# Fitting a nanobody to a gamma-butyrobetaine hydroxylase-like domain

Our target was a bacterial protein containing a gamma-butyrobetaine hydroxylase-like N-terminal domain. The site lay mostly along beta strands, which offer side chains to pack against and backbone groups for hydrogen bonding.

The target sequence: MKITTISIFMSDLAIAWDDQTSGVIELKKLRKLCPCAFCSGEKDVFGNVYKGKRTLSENSYRLLRFEKVGLYGIRLFWADGHHDGIYTYEMLKSLTENEN

The starting nanobody: QVQLQESGGGLVQAGGSLRLSCTTSGRIEEFFLMSWFRQAPGEEREFVGAILLVGDKTDYADSVKGRFTISRDNAKNTFYLQMNSLKTEDTAVYYCAAIILEVDSWYNEYDYWGQGTQVTVSS

Modelled complex:
Amino acid sequence: MKITTISIFMSDLAIAWDDQTSGVIELKKLRKLCPCAFCSGEKDVFGNVYKGKRTLSENSYRLLRFEKVGLYGIRLFWADGHHDGIYTYEMLKSLTENEN
Amino acid sequence: QVQLQESGGGLVQAGGSLRLSCTTSGRIEEFFLMSWFRQAPGEEREFVGAILLVGDKTDYADSVKGRFTISRDNAKNTFYLQMNSLKTEDTAVYYCAAIILEVDSWYNEYDYWGQGTQVTVSS
Repeated sequence: MKITTISIFMSDLAIAWDDQTSGVIELKKLRKLCPCAFCSGEKDVFGNVYKGKRTLSENSYRLLRFEKVGLYGIRLFWADGHHDGIYTYEMLKSLTENEN
Repeated sequence: QVQLQESGGGLVQAGGSLRLSCTTSGRIEEFFLMSWFRQAPGEEREFVGAILLVGDKTDYADSVKGRFTISRDNAKNTFYLQMNSLKTEDTAVYYCAAIILEVDSWYNEYDYWGQGTQVTVSS
């Protein structure tokens, strides 16, 4: 599956797919679900999950731009400088289907 | 290929209203996003508002919020811009622009543009 169209629309990321379906994902949700190790956490060898401490501001939820990563995802660039998360097309598709 | 044609422009006194139309040669169901832009003489083209076809979500520039409303009529293949409480600052050529579902259009690049319609607001 491929993204054919993607746009920042108000407080949402709007996406159209090659099957001609489309949907939106709230930008705040995308930031909260950022898949990078800092945001989502890492497990140690004992199974304990720990996450980096962060202070979020209004700029943490404002998306500046996005870029393709390989053939499988996009990187999001936030106004607070965070850009560590790579969102797979599979993850994005799942999130748009759940926004109904 | 989709063609866009604006109409409904004209001369109106401040405080008045106009409705612009953007008639399309394609079916509206094939659209992802339609936007209105305007350009005054000597100025850069500026965003006025947009409608995202999924859910009919609308957004507007702060300068027009509360005064302008975007709508559509699928049967007529037409988008509308209702402009109320017009100000002299609203004087510009108004353009509709579109992104359709079947065209790769990353980074908010619009696929199709109309030729524009003049709106002149006199004091």

All structures and binding outcomes here were predicted from modeled complexes, not measured. Numbering is sequential along each chain, with no antibody scheme.

In the starting model, Phe32 of the nanobody's CDR1 loop lay across the target's strands around Ala14. CDR2 gathered around the target's Phe9, while CDR3 ran beside the target's Thr4 and Thr5. We compared each variant with the parent sequence, meaning the best design so far.

## Leu52 to Val, Val54 to Asn, Trp106 to Leu

Predicted binding strength for the variant with Val52, Asn54 and Leu106 was far below the parent's. No reliable pose emerged. Previously, Leu52 had touched the target's Phe9 and Ala14, Val54 its Ser22 and Gly23, and Trp106 its Ile3, Ile6, Phe66, Lys68 and Ile74. Smaller or more polar side chains could have weakened any of these patches.

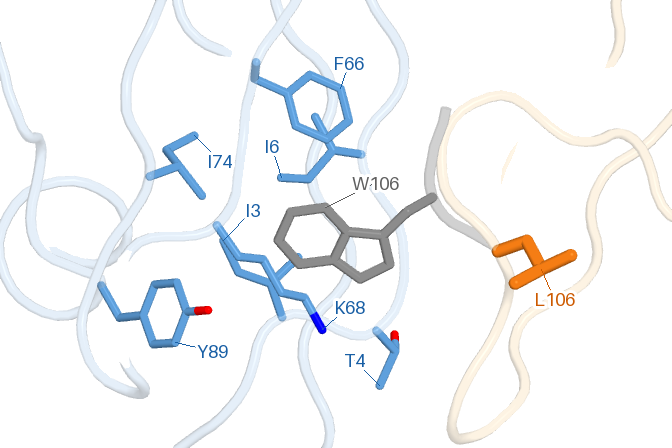
Trp106 to Leu, with the old side chain gray, the new one orange, and target residues including Ile3, Phe66 and Ile74 blue. Here and below, any dashes link polar atoms that lie close in one sampled model; the text goes by what most predictions agree on, which may be fewer bonds.

## Ser105 to Arg

The modeled interface after Ser105 to Arg was plausibly less stable. Arginine kept the backbone hydrogen bond with the target's Thr4, added one with its Ile6 and rested against its Thr5. The binder's Tyr107 left the target's Phe66, but the contacts were mostly gains and did not explain the decline.

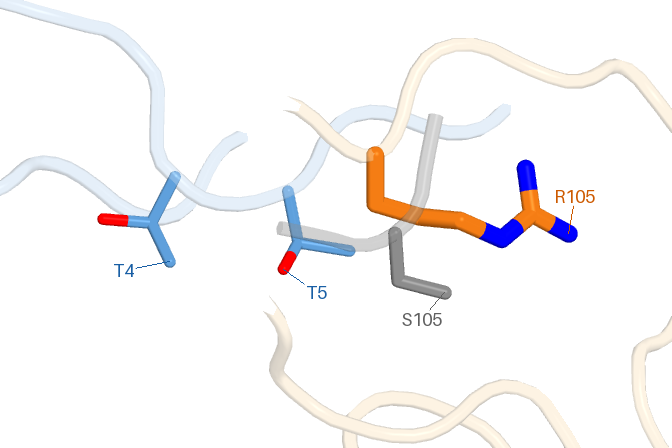
Ser105 to Arg beside the target's Thr4 and Thr5.

## Asp59 to Ser, Ser105 to Gly, Tyr107 to Gly

With Ser59, Gly105 and Gly107, the nanobody was predicted to rank below the parent sequence. Ser59 still met the target's Phe9 and Met10, but Gly105 lost the backbone bond to its Thr4, and Gly107 only grazed its Phe66. Glycine's flexibility may have loosened CDR3, though this variant did not isolate that effect.

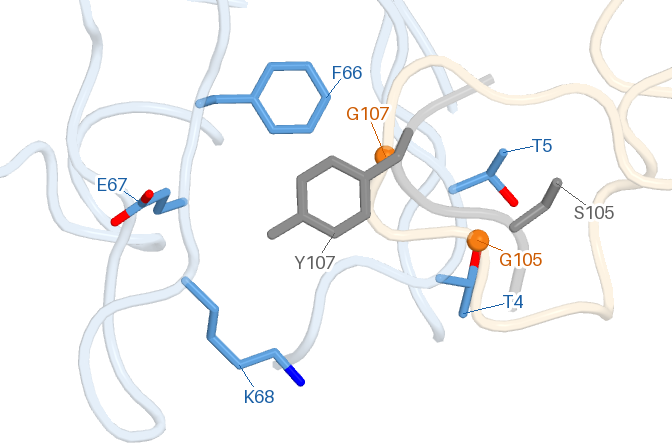
Ser105 to Gly and Tyr107 to Gly near the target's Thr4, Thr5 and Phe66.

## Ala50 to Leu, Leu101 to Thr, Glu102 to Tyr

Computed binding for the variant with Leu50, Thr101 and Tyr102 seemed much weaker. In the parent, Ala50 had touched the target's Phe9, while Leu101 and Glu102 had hydrogen-bonded to its Thr4 and Gln20, respectively. Crowding at position 50 was one possibility, but without a dependable pose the cause stayed open.

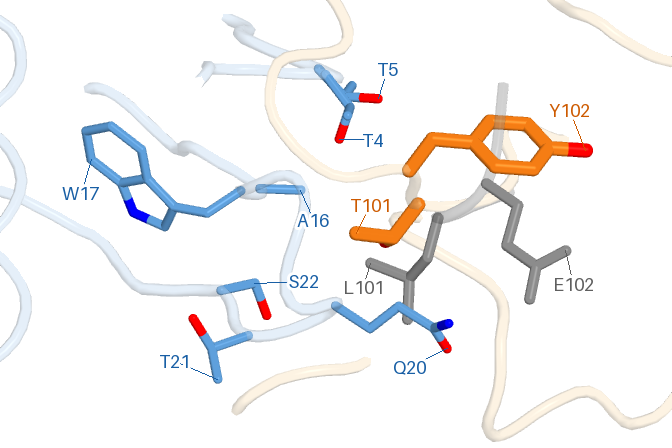
Leu101 to Thr and Glu102 to Tyr, laid onto the parent's pose near the target's Thr4, Thr5 and Gln20.

## Phe32 to Met, Val54 to Gln, Ile99 to Asn

With Met32, Gln54 and Asn99, the predicted interface was much less stable. The binder could not be placed with confidence. Its Phe32 ring had spanned the target's Thr5, Ser7, Ala14, Ile15, Ala16 and Ser22. Removing that ring while making two other contacts polar plausibly cost too much packing.

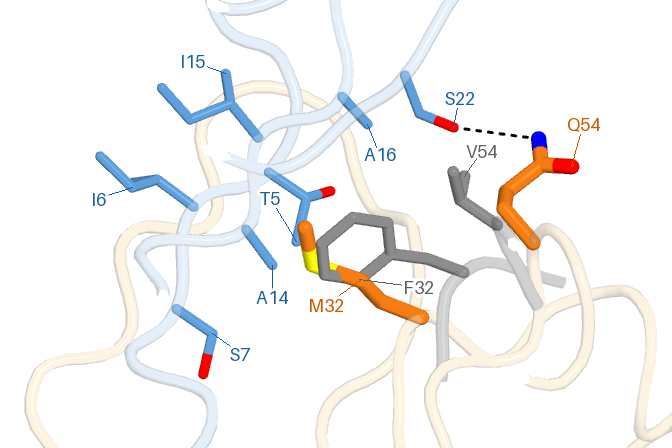
Phe32 to Met and Val54 to Gln near the target's Thr5, Ala14 and Ser22.

## Met34 to Val, Leu101 to Lys

With Val34 and Lys101, the binder was expected to rank above the parent sequence. Lys101 kept its backbone hydrogen bond to the target's Thr4, added one to Thr5 and lay against Ala16. The binder's Ile100 backbone also bonded to that Thr5. Closer backbone pairing may have helped, although Val34, with no steady target contact, could have acted indirectly. Both substitutions were carried forward.

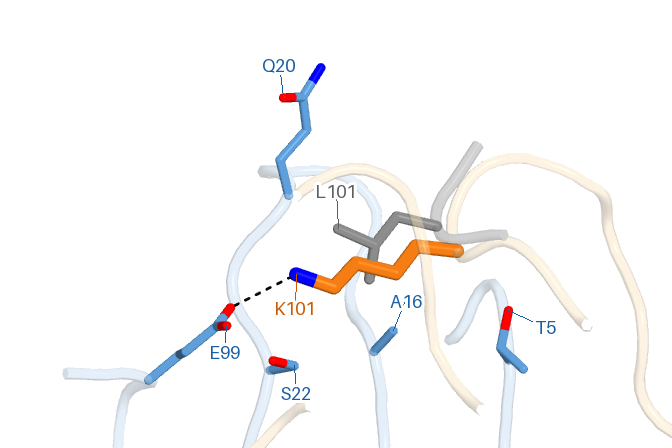
Leu101 to Lys near the target's Thr5, Ala16 and Gln20.

## Glu102 to Pro

Predicted binding strength for the Glu102 to Pro variant fell far below that of the new parent. The hydrogen bond to the target's Gln20 disappeared, as did backbone bonds from the binder's Ile100 and Lys101 to the target's Thr5 and Thr4. Proline restricts backbone geometry, so it probably disturbed its neighbors' alignment as well.

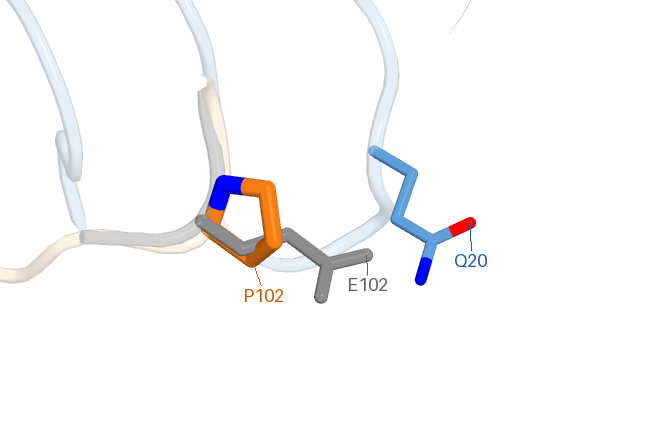
Glu102 to Pro beside the target's Gln20.

## Leu52 to Phe, Ile99 to Arg, Trp106 to Val

The modeled interface with Phe52, Arg99 and Val106 was plausibly less stable. In a shifted pose, Phe52 extended its reach to the target's Asp12 and Val24, and Arg99 hydrogen-bonded to the target's Thr5, Ile6 and Ser7. Val106, however, held none of tryptophan's contacts, a loss that may have outweighed those gains.

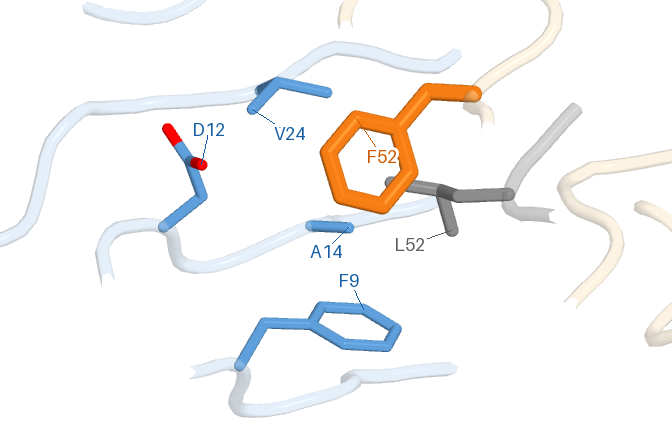
Leu52 to Phe among the target's Phe9, Asp12, Ala14 and Val24.

## Phe32 to Leu, Leu33 to Ile, Lys57 to Arg

With Leu32, Ile33 and Arg57, the binder likely ranked below the parent in predicted binding. Leu32 reached only the target's Thr5 and Ala14. Ile33 stayed against the target's Phe9, while Arg57 left that ring but kept the salt bridge to the target's Asp12. Thinner packing at positions 32 and 57 was a reasonable explanation.

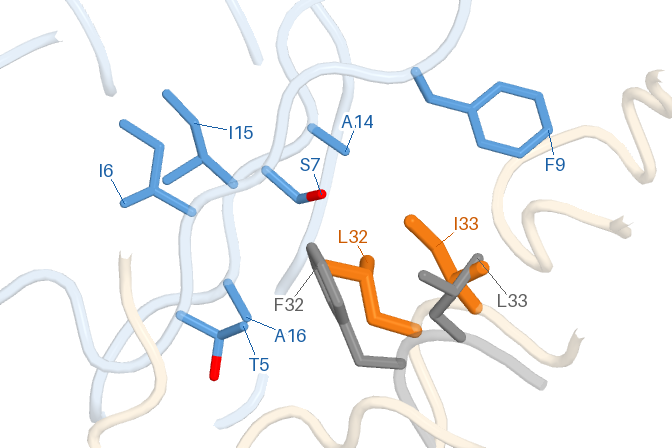
Phe32 to Leu and Leu33 to Ile near the target's Thr5, Phe9 and Ala14.

## Ala50 to Ile, Leu53 to Asn, Thr58 to Ile

Computed binding for the variant with Ile50, Asn53 and Ile58 was far weaker. There was no trustworthy pose to inspect. Leu53 and Thr58 had made little or no target contact, whereas Ala50 had sat against the target's Phe9. A branched side chain might have fitted poorly there, but the substitutions could not be separated.

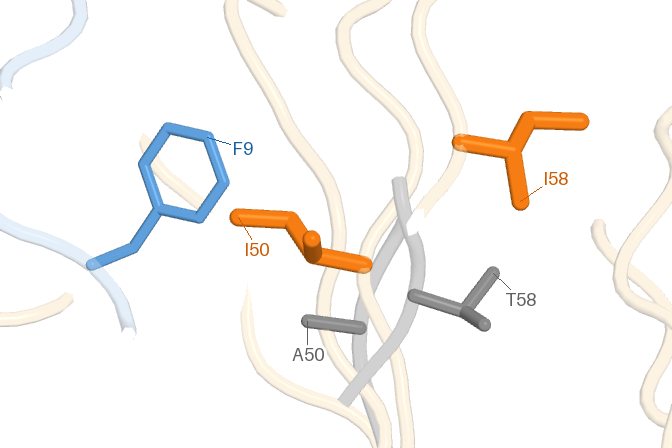
Ala50 to Ile and Thr58 to Ile beside the target's Phe9.

## Leu33 to Ile, Glu102 to Arg, Asp111 to His

The modeled interface with Ile33, Arg102 and His111 was plausibly more stable. Ile33 only brushed the target's Ser7 and Phe9, Arg102 leaned on the target's Gln20 where glutamate had hydrogen-bonded, and His111 made no lasting contact. The binder's Ser105 gained a backbone bond with the target's Ile6, suggesting better strand pairing, though no single substitution could take the credit. All three entered the parent sequence.

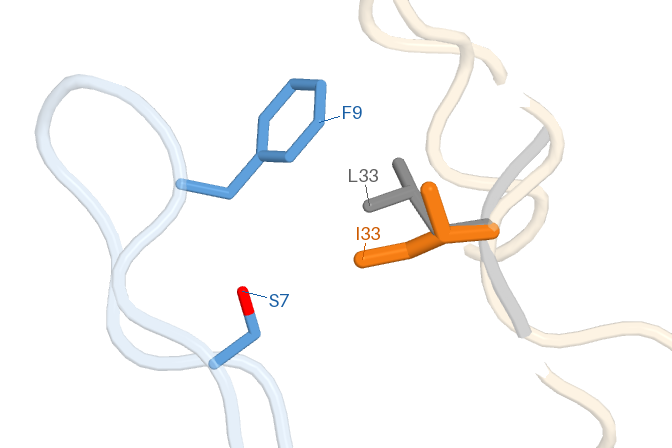
Leu33 to Ile beside the target's Ser7 and Phe9.

## Lys101 to Met, Trp106 to Met

With methionine at 101 and 106, the nanobody was predicted to rank far below the parent. Met101 lost the backbone bond to the target's Thr5, and Met106 no longer reached its Ile3 or Ile74. A new salt bridge from the binder's Asp104 to the target's Lys68 apparently could not compensate.

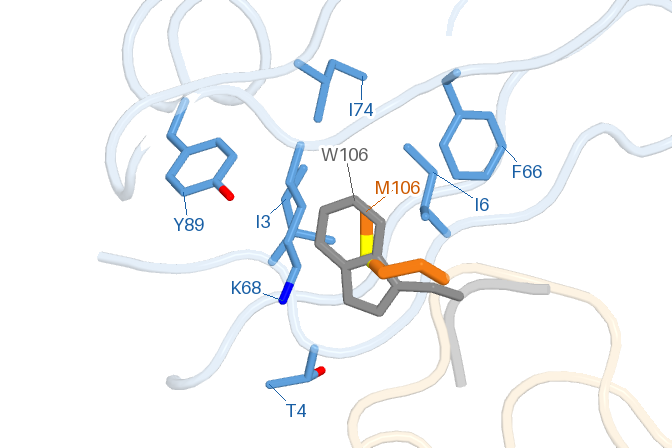
Trp106 to Met among the target's Ile3, Ile6, Phe66, Lys68 and Ile74.

## Leu53 to Val

Predicted binding strength for the Leu53 to Val variant seemed level with the parent's. Neither side chain made steady contact with the target, which probably explained the indifference. The parent sequence kept Leu53.

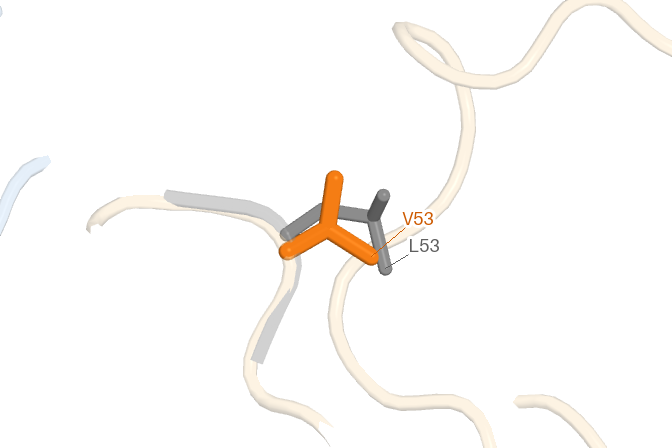
Leu53 to Val, with no target residue close enough to draw.

## Ile33 to Pro, Asp59 to Arg

The computed interface with Pro33 and Arg59 looked much less stable. The binder adopted a different pose, with Pro33 against the target's Phe9. Arg59 formed a salt bridge with the target's Asp12, abandoning aspartate's contacts with Phe9 and Met10. Either the backbone constraint or the charge reversal could have upset the earlier arrangement.

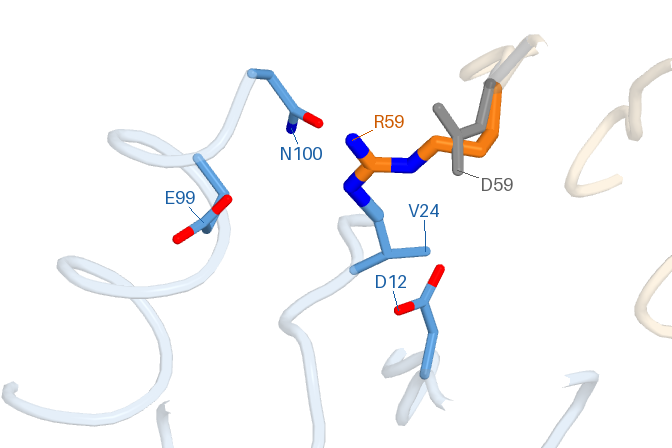
Asp59 to Arg near the target's Asp12 and Val24, with the old binder laid onto the new pose.

## Leu52 to Trp

With Leu52 to Trp, the binder was expected to rank far below the parent sequence. No convincing pose remained. Leucine had fitted against the target's Phe9 and Ala14, and tryptophan's rigid double ring was probably too large for that space.

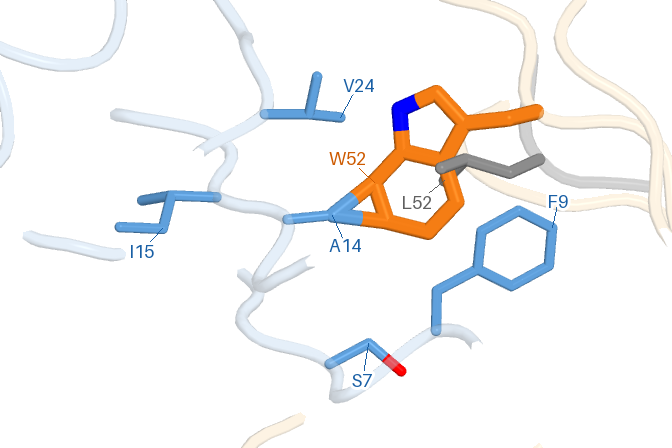
Leu52 to Trp near the target's Phe9, Ala14 and Val24.

## Lys57 to Trp

Modeled binding for the Lys57 to Trp variant seemed weaker. Tryptophan lay against the target's Asp12 and Val24, giving up the salt bridge to Asp12 and the contact with Phe9. Lysine likely suited this spot by offering a charged tip to the acid and a hydrocarbon stem to the ring.

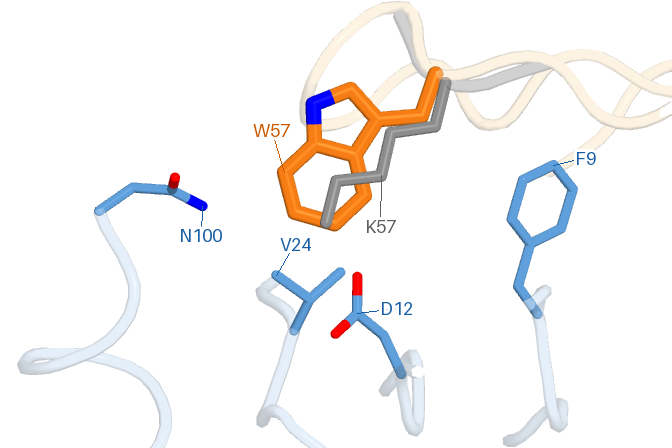
Lys57 to Trp near the target's Phe9, Asp12 and Val24.

## Val103 to Leu

The predicted interface after Val103 to Leu was plausibly more stable. Leucine kept the backbone bond to the target's Thr5, and the binder's Lys101 gained a hydrogen bond to the backbone of the target's Gln20. Since leucine added no contact itself, the benefit may have come through the loop's shape. The substitution was kept.

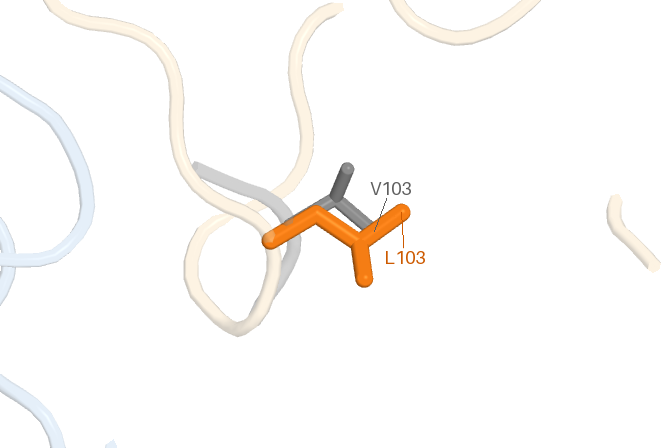
Val103 to Leu, with no target residue near enough to be shown.

## Phe32 to Met, Ala50 to Phe

With Met32 and Phe50, the nanobody was predicted to rank far below the parent. Met32 kept most of the old contacts but lost the target's Ser22. Phe50 touched the target's Phe9 and Met10, while the binder's Lys57 and Asp59 both lost Phe9. The larger residue may have displaced them, though losing the ring at 32 could also have mattered.

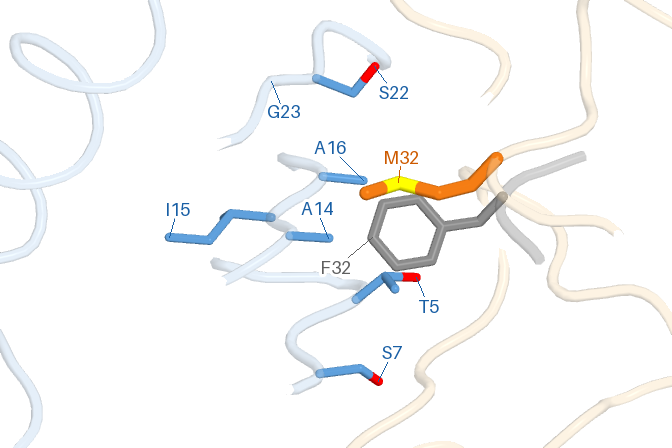
Phe32 to Met near the target's Thr5, Ala14, Ala16 and Ser22.

## What the predictions favored

The best design combined Leu33 to Ile, Met34 to Val, Leu101 to Lys, Glu102 to Arg, Val103 to Leu and Asp111 to His. Its interface was confidently modeled, and its predicted binding was far better than the starting nanobody's.

Its sequence: QVQLQESGGGLVQAGGSLRLSCTTSGRIEEFFIVSWFRQAPGEEREFVGAILLVGDKTDYADSVKGRFTISRDNAKNTFYLQMNSLKTEDTAVYYCAAIIKRLDSWYNEYHYWGQGTQVTVSS

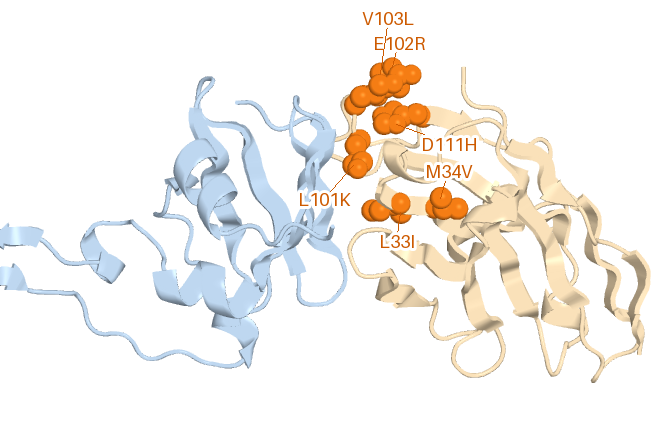
The final complex, with the target pale blue, the binder pale orange and side chains that differ from the start as orange spheres.

So what did this target want? The predictions favored a CDR3 whose backbone, between positions 100 and 105, hydrogen-bonded along the target's Thr4, Thr5 and Ile6. Every improvement came with a new hydrogen bond from that stretch, which finished with Lys101, Arg102 and Leu103 and kept Ser105. Extra bonds alone were no guarantee, as Arg105 showed.

They also favored broad aromatic side chains at the binder's Phe32, across the strands, and Trp106, on the largely hydrophobic patch around the target's Ile3 and Phe66. Around the target's Phe9, they preferred a small Ala50, a medium-sized Leu52, Asp59, and a Lys57 that also paired with the target's Asp12. The evidence for positions 32, 50, 59 and 106 came only from combined substitutions, so it was less direct.

The changes to avoid, by these predictions, were extra bulk at binder positions 50, 52 and 57, loss of the rings at 32 and 106, and proline, or possibly glycine, where CDR3 followed the target's strand.